# A minibinder against a cupin domain-containing protein

Our target is a cupin domain-containing protein from Actinomycetota: MRPPRRLCQSQPFEPRSRGPLKGVPDFSYPQPCFPALNGDFGHTQPVTPTGENPISNDDTLRPLGEAGSGERRPWGEFVILDDGPAAKVKRITVDPGQRLSYQSHDKRSEHWIVVQGKAIVTLNDVDHSVGAGGTIEIPVHTKHRVRNDGTTPVVFIEVQTGTYFGEDDIVRYEDDYGRAGS

We start from this 72-residue minibinder: QLSDFAVLAGLIQLRFKGYPLDEAIKIVAKNQGMSEEDVRKSLDKVMAMLFGKGNSDKQFERLFEKIEKAMQ

The predicted pose of the binder on its target:
Amino acid sequence: MRPPRRLCQSQPFEPRSRGPLKGVPDFSYPQPCFPALNGDFGHTQPVTPTGENPISNDDTLRPLGEAGSGERRPWGEFVILDDGPAAKVKRITVDPGQRLSYQSHDKRSEHWIVVQGKAIVTLNDVDHSVGAGGTIEIPVHTKHRVRNDGTTPVVFIEVQTGTYFGEDDIVRYEDDYGRAGS
Amino acid sequence: QLSDFAVLAGLIQLRFKGYPLDEAIKIVAKNQGMSEEDVRKSLDKVMAMLFGKGNSDKQFERLFEKIEKAMQ
């Protein structure tokens, strides 16, 4: 069934290059005025896009380890979505109130695409708030950490680019003065 | 203009909202003051960087399916 041609842009997209920081991408997209079922998009409570599963209404009960190669961690989980010669792609979930180590990598850059929640991303000791639909780039050698200060999961897609994507390419600064060059 | 990864992010978000890719491209273009051709170029560039030579629409849909499956 084709979606009807219903373009309701009562809040037009604002042009780029506004707000206090010129050149910062506008992460806001207008909500589509689509004759999509309000049940699908409005079924969630006023709580964020997170319902129980912010991407799909019916995918809330997924056993860890049945969707691709992945691993549960104290802060959440990751799943490897693709591992190729040019890039490695992970989905990362950060549970409410949790954060990853403050870390850097010597052989890769990372590009993060937030699909659910609001990530607080620390880059070289500066915090950035990145909500759903937003992105952030993490150049090689950049100290970075993500934390979830909210009450629902933060989910983002991490695209690694560079020369080497092994899990041993990591320097941890939060714990690194007690751990040798991890 | 949006970075190429920001274009990808917008397309992924619209795909999760139920828009097919060709409609998602139109929406991103309109919302960001870009031509559809420029949105297409950004998508092509990111898909080629991630997956190499190939059909960008198919590469994007495969990526989206992997993301969606992992969220299940």

Every structure and change in binding we discuss is a computer prediction, with no experimental observation behind it.

## Along binder helices 1 and 4

Our first trial is A9K, and it ranks far lower than the starting design. Binder Ala9, in helix 1, packs against the target's Ile113, and with lysine there the complex has no reliable predicted pose. A long, charged side chain is probably a poor fit for this close, nonpolar contact. The starting design remains our template, the best design so far, on which each trial is built.

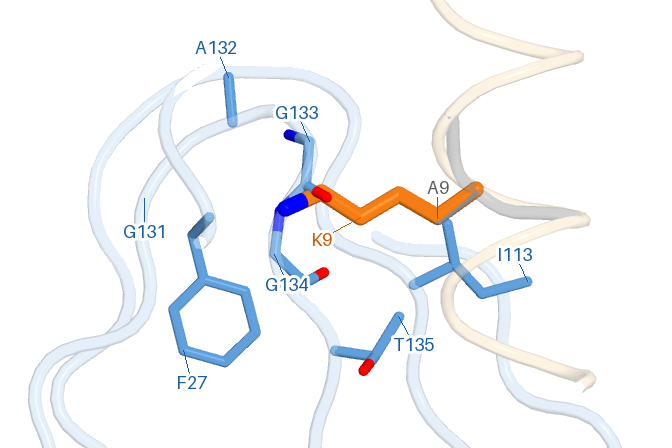
A9K laid onto the earlier pose, with the old side chain in gray, the new one in orange and target residues, including Ile113 and Gly133, in blue. Each close-up shows one of several predicted models, with close polar atoms joined by dashes; the discussion ignores those that don't recur across predictions.

With A6I, one turn earlier, the modelled interaction becomes much weaker. Binder Ala6 only grazes target Thr135, so you might expect room to grow, yet isoleucine leaves the binder without a convincing placement. Perhaps its branched side chain crowds the helix off the surface. We keep alanine.

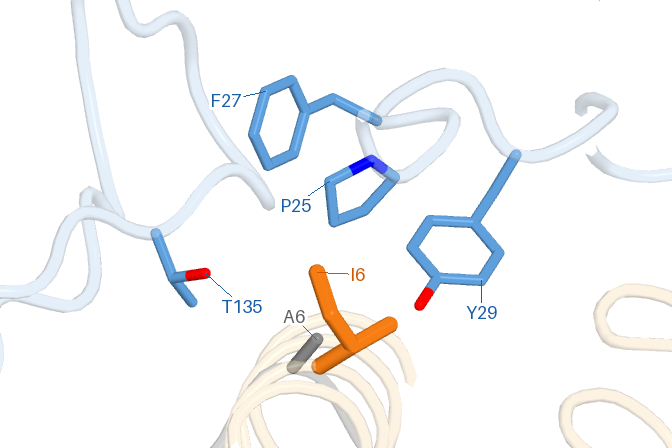
A6I laid onto the earlier pose, near target Phe27 and Thr135.

Next is K69R in helix 4, which ranks about level with the template. The pose shifts, but neither lysine nor arginine holds a steady contact with the target. Trading one positive charge for another seems to matter little here, so lysine stays.

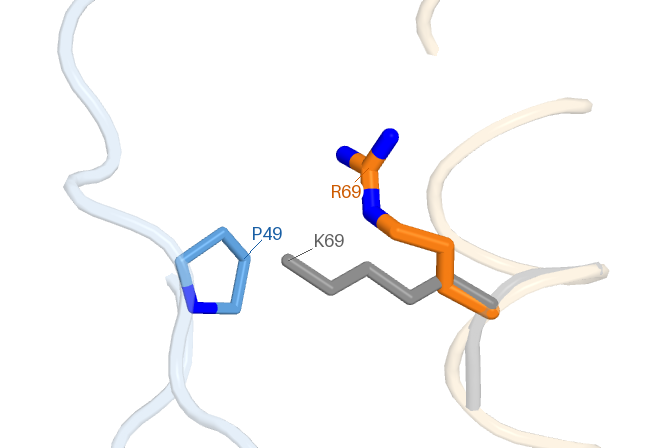
K69R near target Pro49, with the old binder laid onto the new pose.

## Around target Val159 and the end of helix 3

L50I makes the modelled interaction much stronger. Leu50, in binder helix 3, packs against target Val159, and isoleucine keeps that contact while adding Ala87. The binder also resettles, bringing its Arg62 against target Leu64. These two side chains have the same atoms, but isoleucine branches closer to the backbone, a shape that apparently suits this nonpolar patch. This design becomes the template.

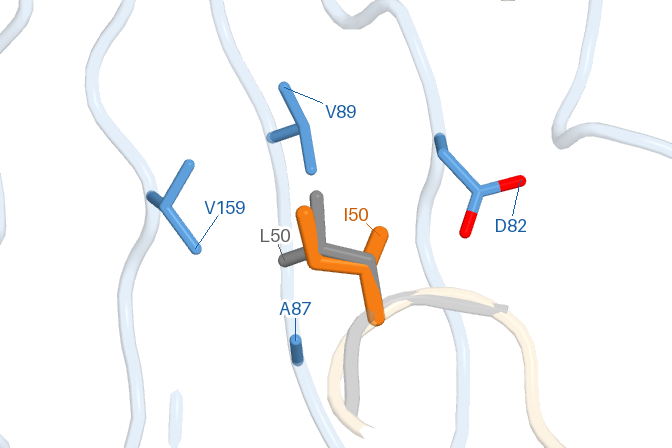
L50I beside target Ala87 and Val159, with the old binder laid onto the new pose.

At the same position, I50Y ranks far lower. Where isoleucine touches both Ala87 and Val159 on the target, tyrosine yields no dependable pose. Its ring and hydroxyl are probably more than the space can hold, and we stay with Ile50.

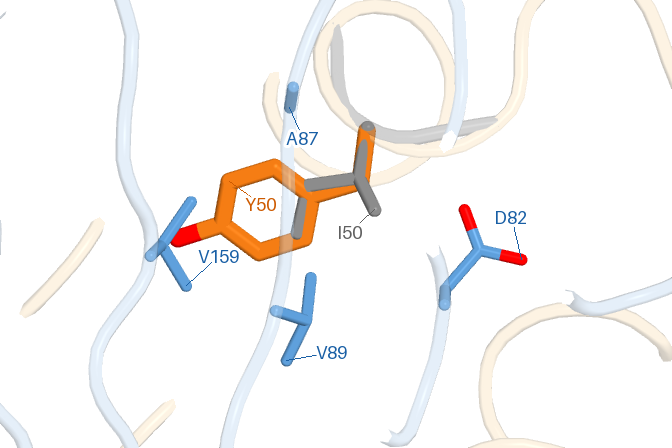
I50Y laid onto the earlier pose, beside target Ala87, Val89 and Val159.

Back in helix 1, F5W leaves the modelled interaction essentially unchanged. Binder Phe5 lies against target His111 and Val159. In a shifted pose, tryptophan keeps both, reaches Glu137 and forms a hydrogen bond to His111. Notice that extra contacts need not bring an advantage; burying polar groups has a cost that may cancel the gain. Phenylalanine stays.

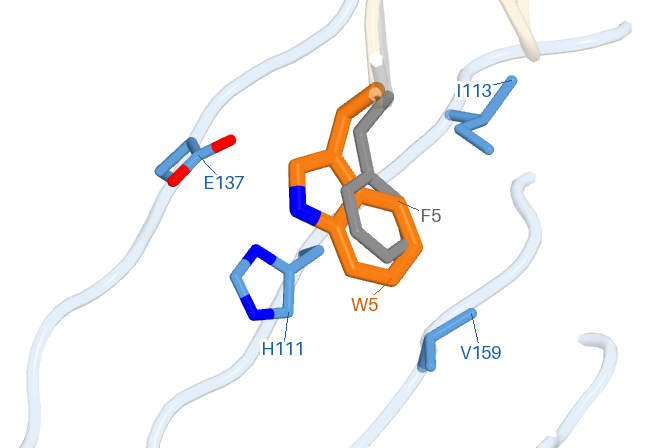
F5W among target His111, Glu137 and Val159.

G54L, in the loop after helix 3, drops the design far down the ranking. Binder Gly54 just brushes target Asp59, and leucine finds no lasting partner. The binder moves, and its Ala9 loses contact with target Ile113. Glycine allows backbone bends that other residues resist, so the loop may need it to position the helices. We leave it in place.

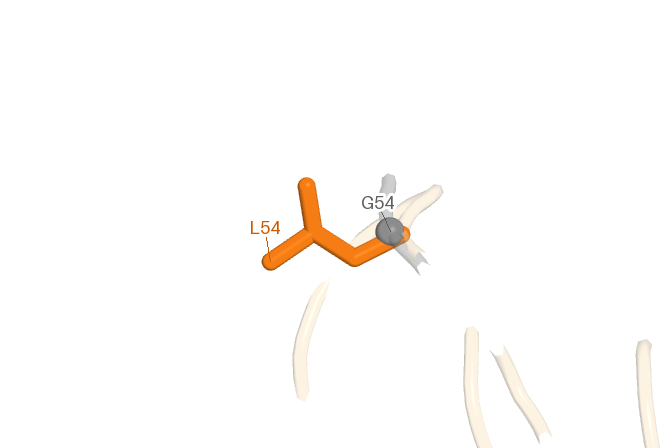
G54L with the old binder laid onto the new pose and no target residue close enough to draw.

Now take I50V, where the modelled interaction weakens sharply. Valine still touches target Ala87 but, one carbon shorter, no longer reaches Val159. As the pose adjusts, binder Lys66 gives up target Leu64 and gains a salt bridge with Asp82. Our four residues at position 50 suggest a tight requirement for both size and shape: only isoleucine spans Ala87 and Val159, and we keep it.

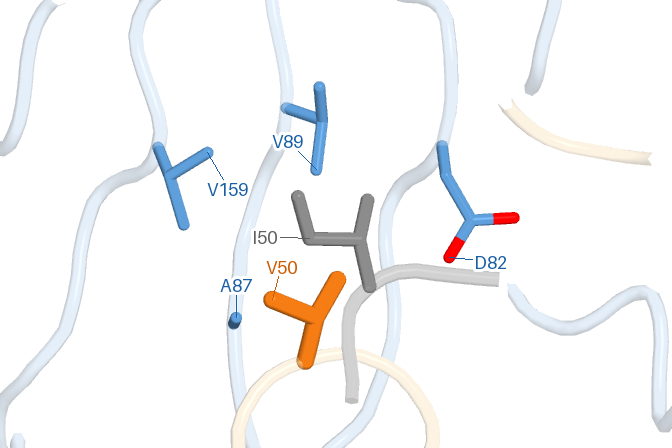
I50V beside target Ala87 and Val159.

## The flanks at target Leu81 and Gly133

The K66P trial ranks far below the template. Lys66, in binder helix 4, rests on target Leu64 and donates a hydrogen bond to the backbone of Leu81. With proline, no trustworthy pose emerges. Proline cannot donate that bond and tends to kink a helix, and either could be responsible. Lys66 is retained.

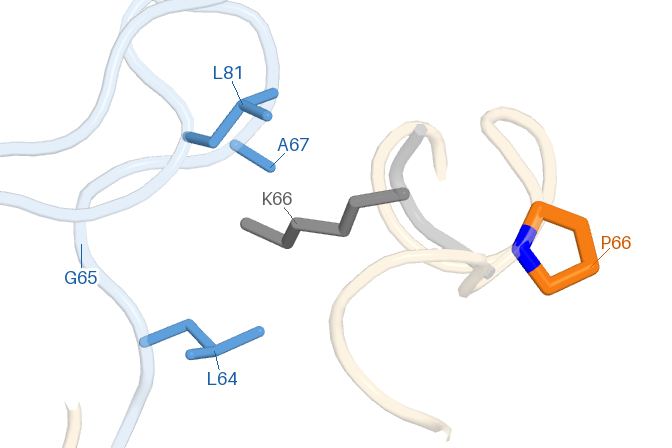
K66P laid onto the earlier pose, near target Leu64 and Leu81.

Together, F5Y and I67M give a much weaker modelled interaction. Binder Tyr5 touches the same target residues as phenylalanine, His111 and Val159, while Met67 in helix 4 keeps Ile157 and adds Leu81. The pose changes, though, and binder Met71 comes off target Val155. A buried hydroxyl or the more flexible methionine could be costly, but we cannot separate the two. Neither mutation goes forward.

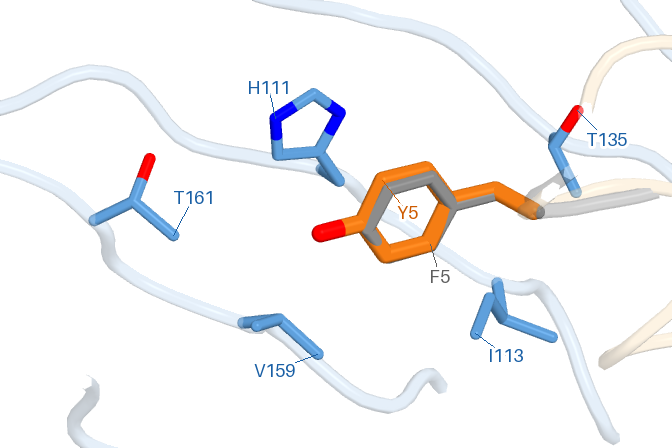
F5Y near target His111 and Val159, with the old binder laid onto the new pose.

With G10F in helix 1, the design ranks far lower. Binder Gly10 has no steady target contact, and phenylalanine only skims target Gly133. Meanwhile the binder shifts: its Arg62 and Lys66 leave target Leu64, and its Met71 leaves Gln116, although Lys66 gains a salt bridge to Asp82. The ring seems to disturb the fit while offering little in return, so glycine stays.

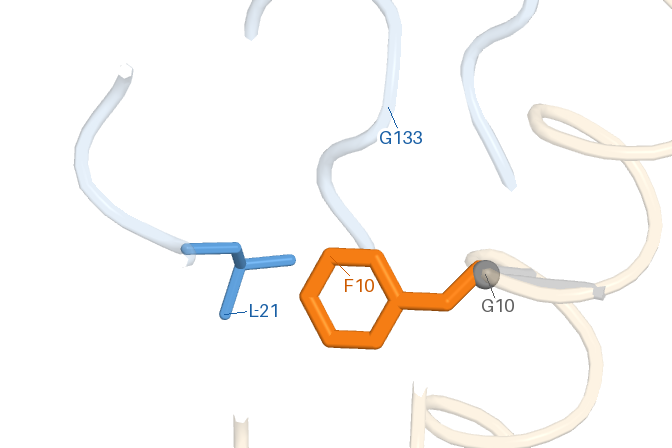
G10F near target Leu21 and Gly133, with the old binder laid onto the new pose.

Pairing F51V with K58M weakens the modelled interaction greatly. Phe51, in binder helix 3, packs against target Leu64 and Asp82 and makes a backbone hydrogen bond to the target's Arg62; valine holds none of these. In helix 4, Lys58 hardly touches target Thr60, and methionine has no stable contact. In the altered pose, the binder's own Arg62 loses target Leu64 and its Met71 loses Val155. Removing the aromatic ring is the likelier cause, though it is not tested alone. We carry neither forward.

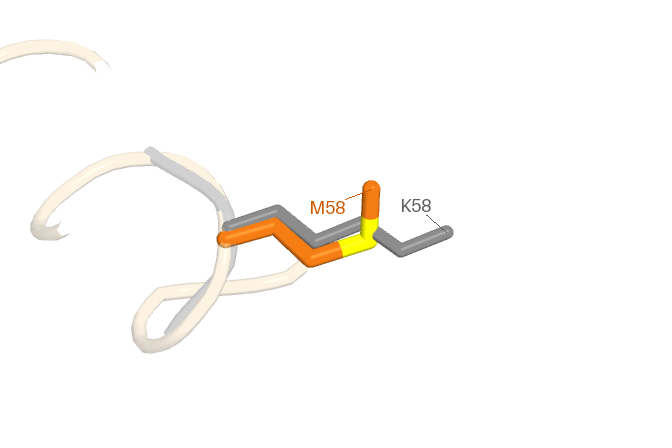
K58M with the old binder laid onto the new pose and no target residue close enough to draw.

## Around target Pro30, Val115 and Arg91

Q13M ranks higher than the template. Gln13, in binder helix 1, packs only against target Gly133, whereas methionine also reaches Pro30, Val115 and Ala132. With the accompanying shift, binder Lys17 meets target Pro30 and binder Arg62 leaves Leu64. These surroundings are largely nonpolar, so a flexible hydrophobic side chain plausibly suits them better than an amide. We adopt this as the template.

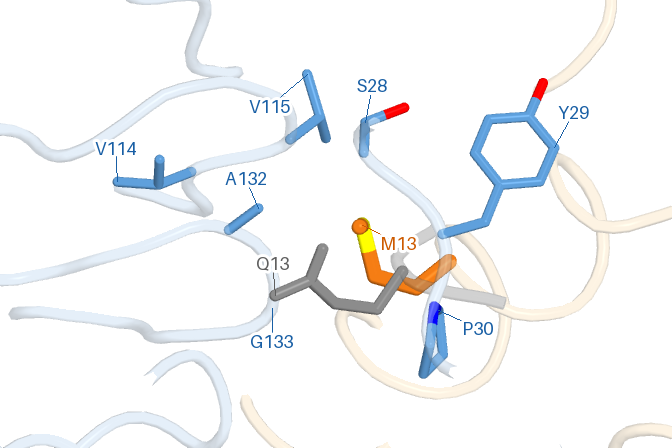
Q13M among target Pro30, Val115, Ala132 and Gly133.

For N31W, in helix 2, the ranking hardly moves. Binder Asn31 has no persistent target contact, while tryptophan lies against target Tyr29, Gln31 and Pro32. The binder repositions, its Phe51 gaining target Leu64 and its Lys17 losing Pro30. The contacts do not explain why this added packing brings no benefit. We keep asparagine.

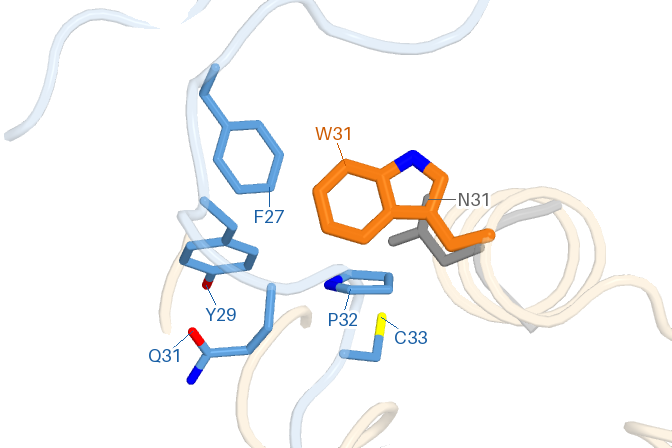
N31W beside target Tyr29, Gln31 and Pro32, with the old binder laid onto the new pose.

Combining K17E and A70S strengthens the modelled interaction. In helix 1, glutamate gives up the contact that binder Lys17 makes with target Pro30. In helix 4, Ala70 packs against target Arg91 and hydrogen-bonds to it through the backbone; serine keeps that bond and adds one from its side chain. The pose also shifts, and binder Ile67 gains target Leu81. A hydroxyl is a natural partner for arginine, but with both mutations made at once, we cannot assign the credit. Both enter the template.

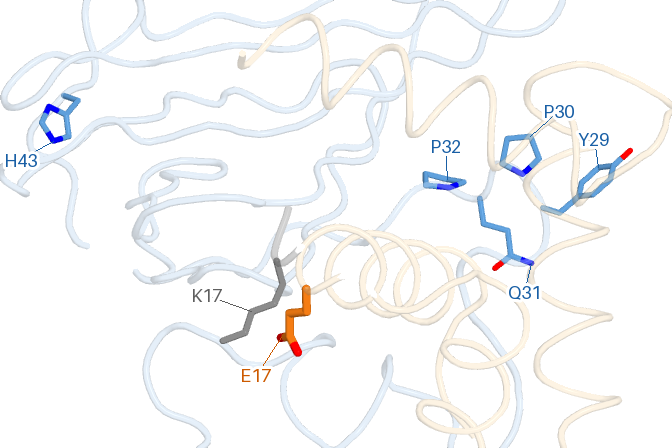
K17E near target Tyr29, Pro30 and Gln31.

## What the target asks of a binder

The best design carries L50I, Q13M, K17E and A70S, ranks far higher than the start and has a confidently predicted interface.

Here is its sequence: QLSDFAVLAGLIMLRFEGYPLDEAIKIVAKNQGMSEEDVRKSLDKVMAMIFGKGNSDKQFERLFEKIEKSMQ

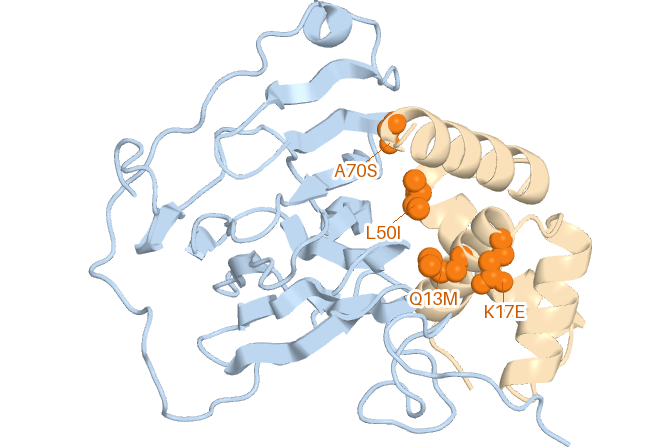
The whole final complex, with the target in pale blue, the binder in pale orange and side chains that differ from the start as orange spheres.

The predictions favor closely fitted hydrophobic side chains across the target's strands. In binder helix 1, that means an aromatic ring at position 5 against target His111 and Val159, Leu8 and a small Ala9 against Ile113, and Met13 and Phe16 around Val115. Helix 3 offers Met49 to target Thr161, Phe51 to Asp82 and, most clearly, isoleucine at position 50 to Ala87 and Val159. In helix 4, Ile67 covers target Leu81 and Ile157, while Met71 lies against Arg91, Val115 and Val155.

Polar groups appear to belong where they have partners. Binder Lys66 pairs with target Asp82 and the Leu81 backbone, and Ser70, favored together with Glu17, bonds to target Arg91.

The predictions argue against lysine at binder position 9, bulk at 6, 10 or 54, proline at 66, and a larger or smaller residue at 50. Tryptophan at 5 or 31 adds contacts without a predicted gain, so on this target, look first at how well a side chain fits the space it is given.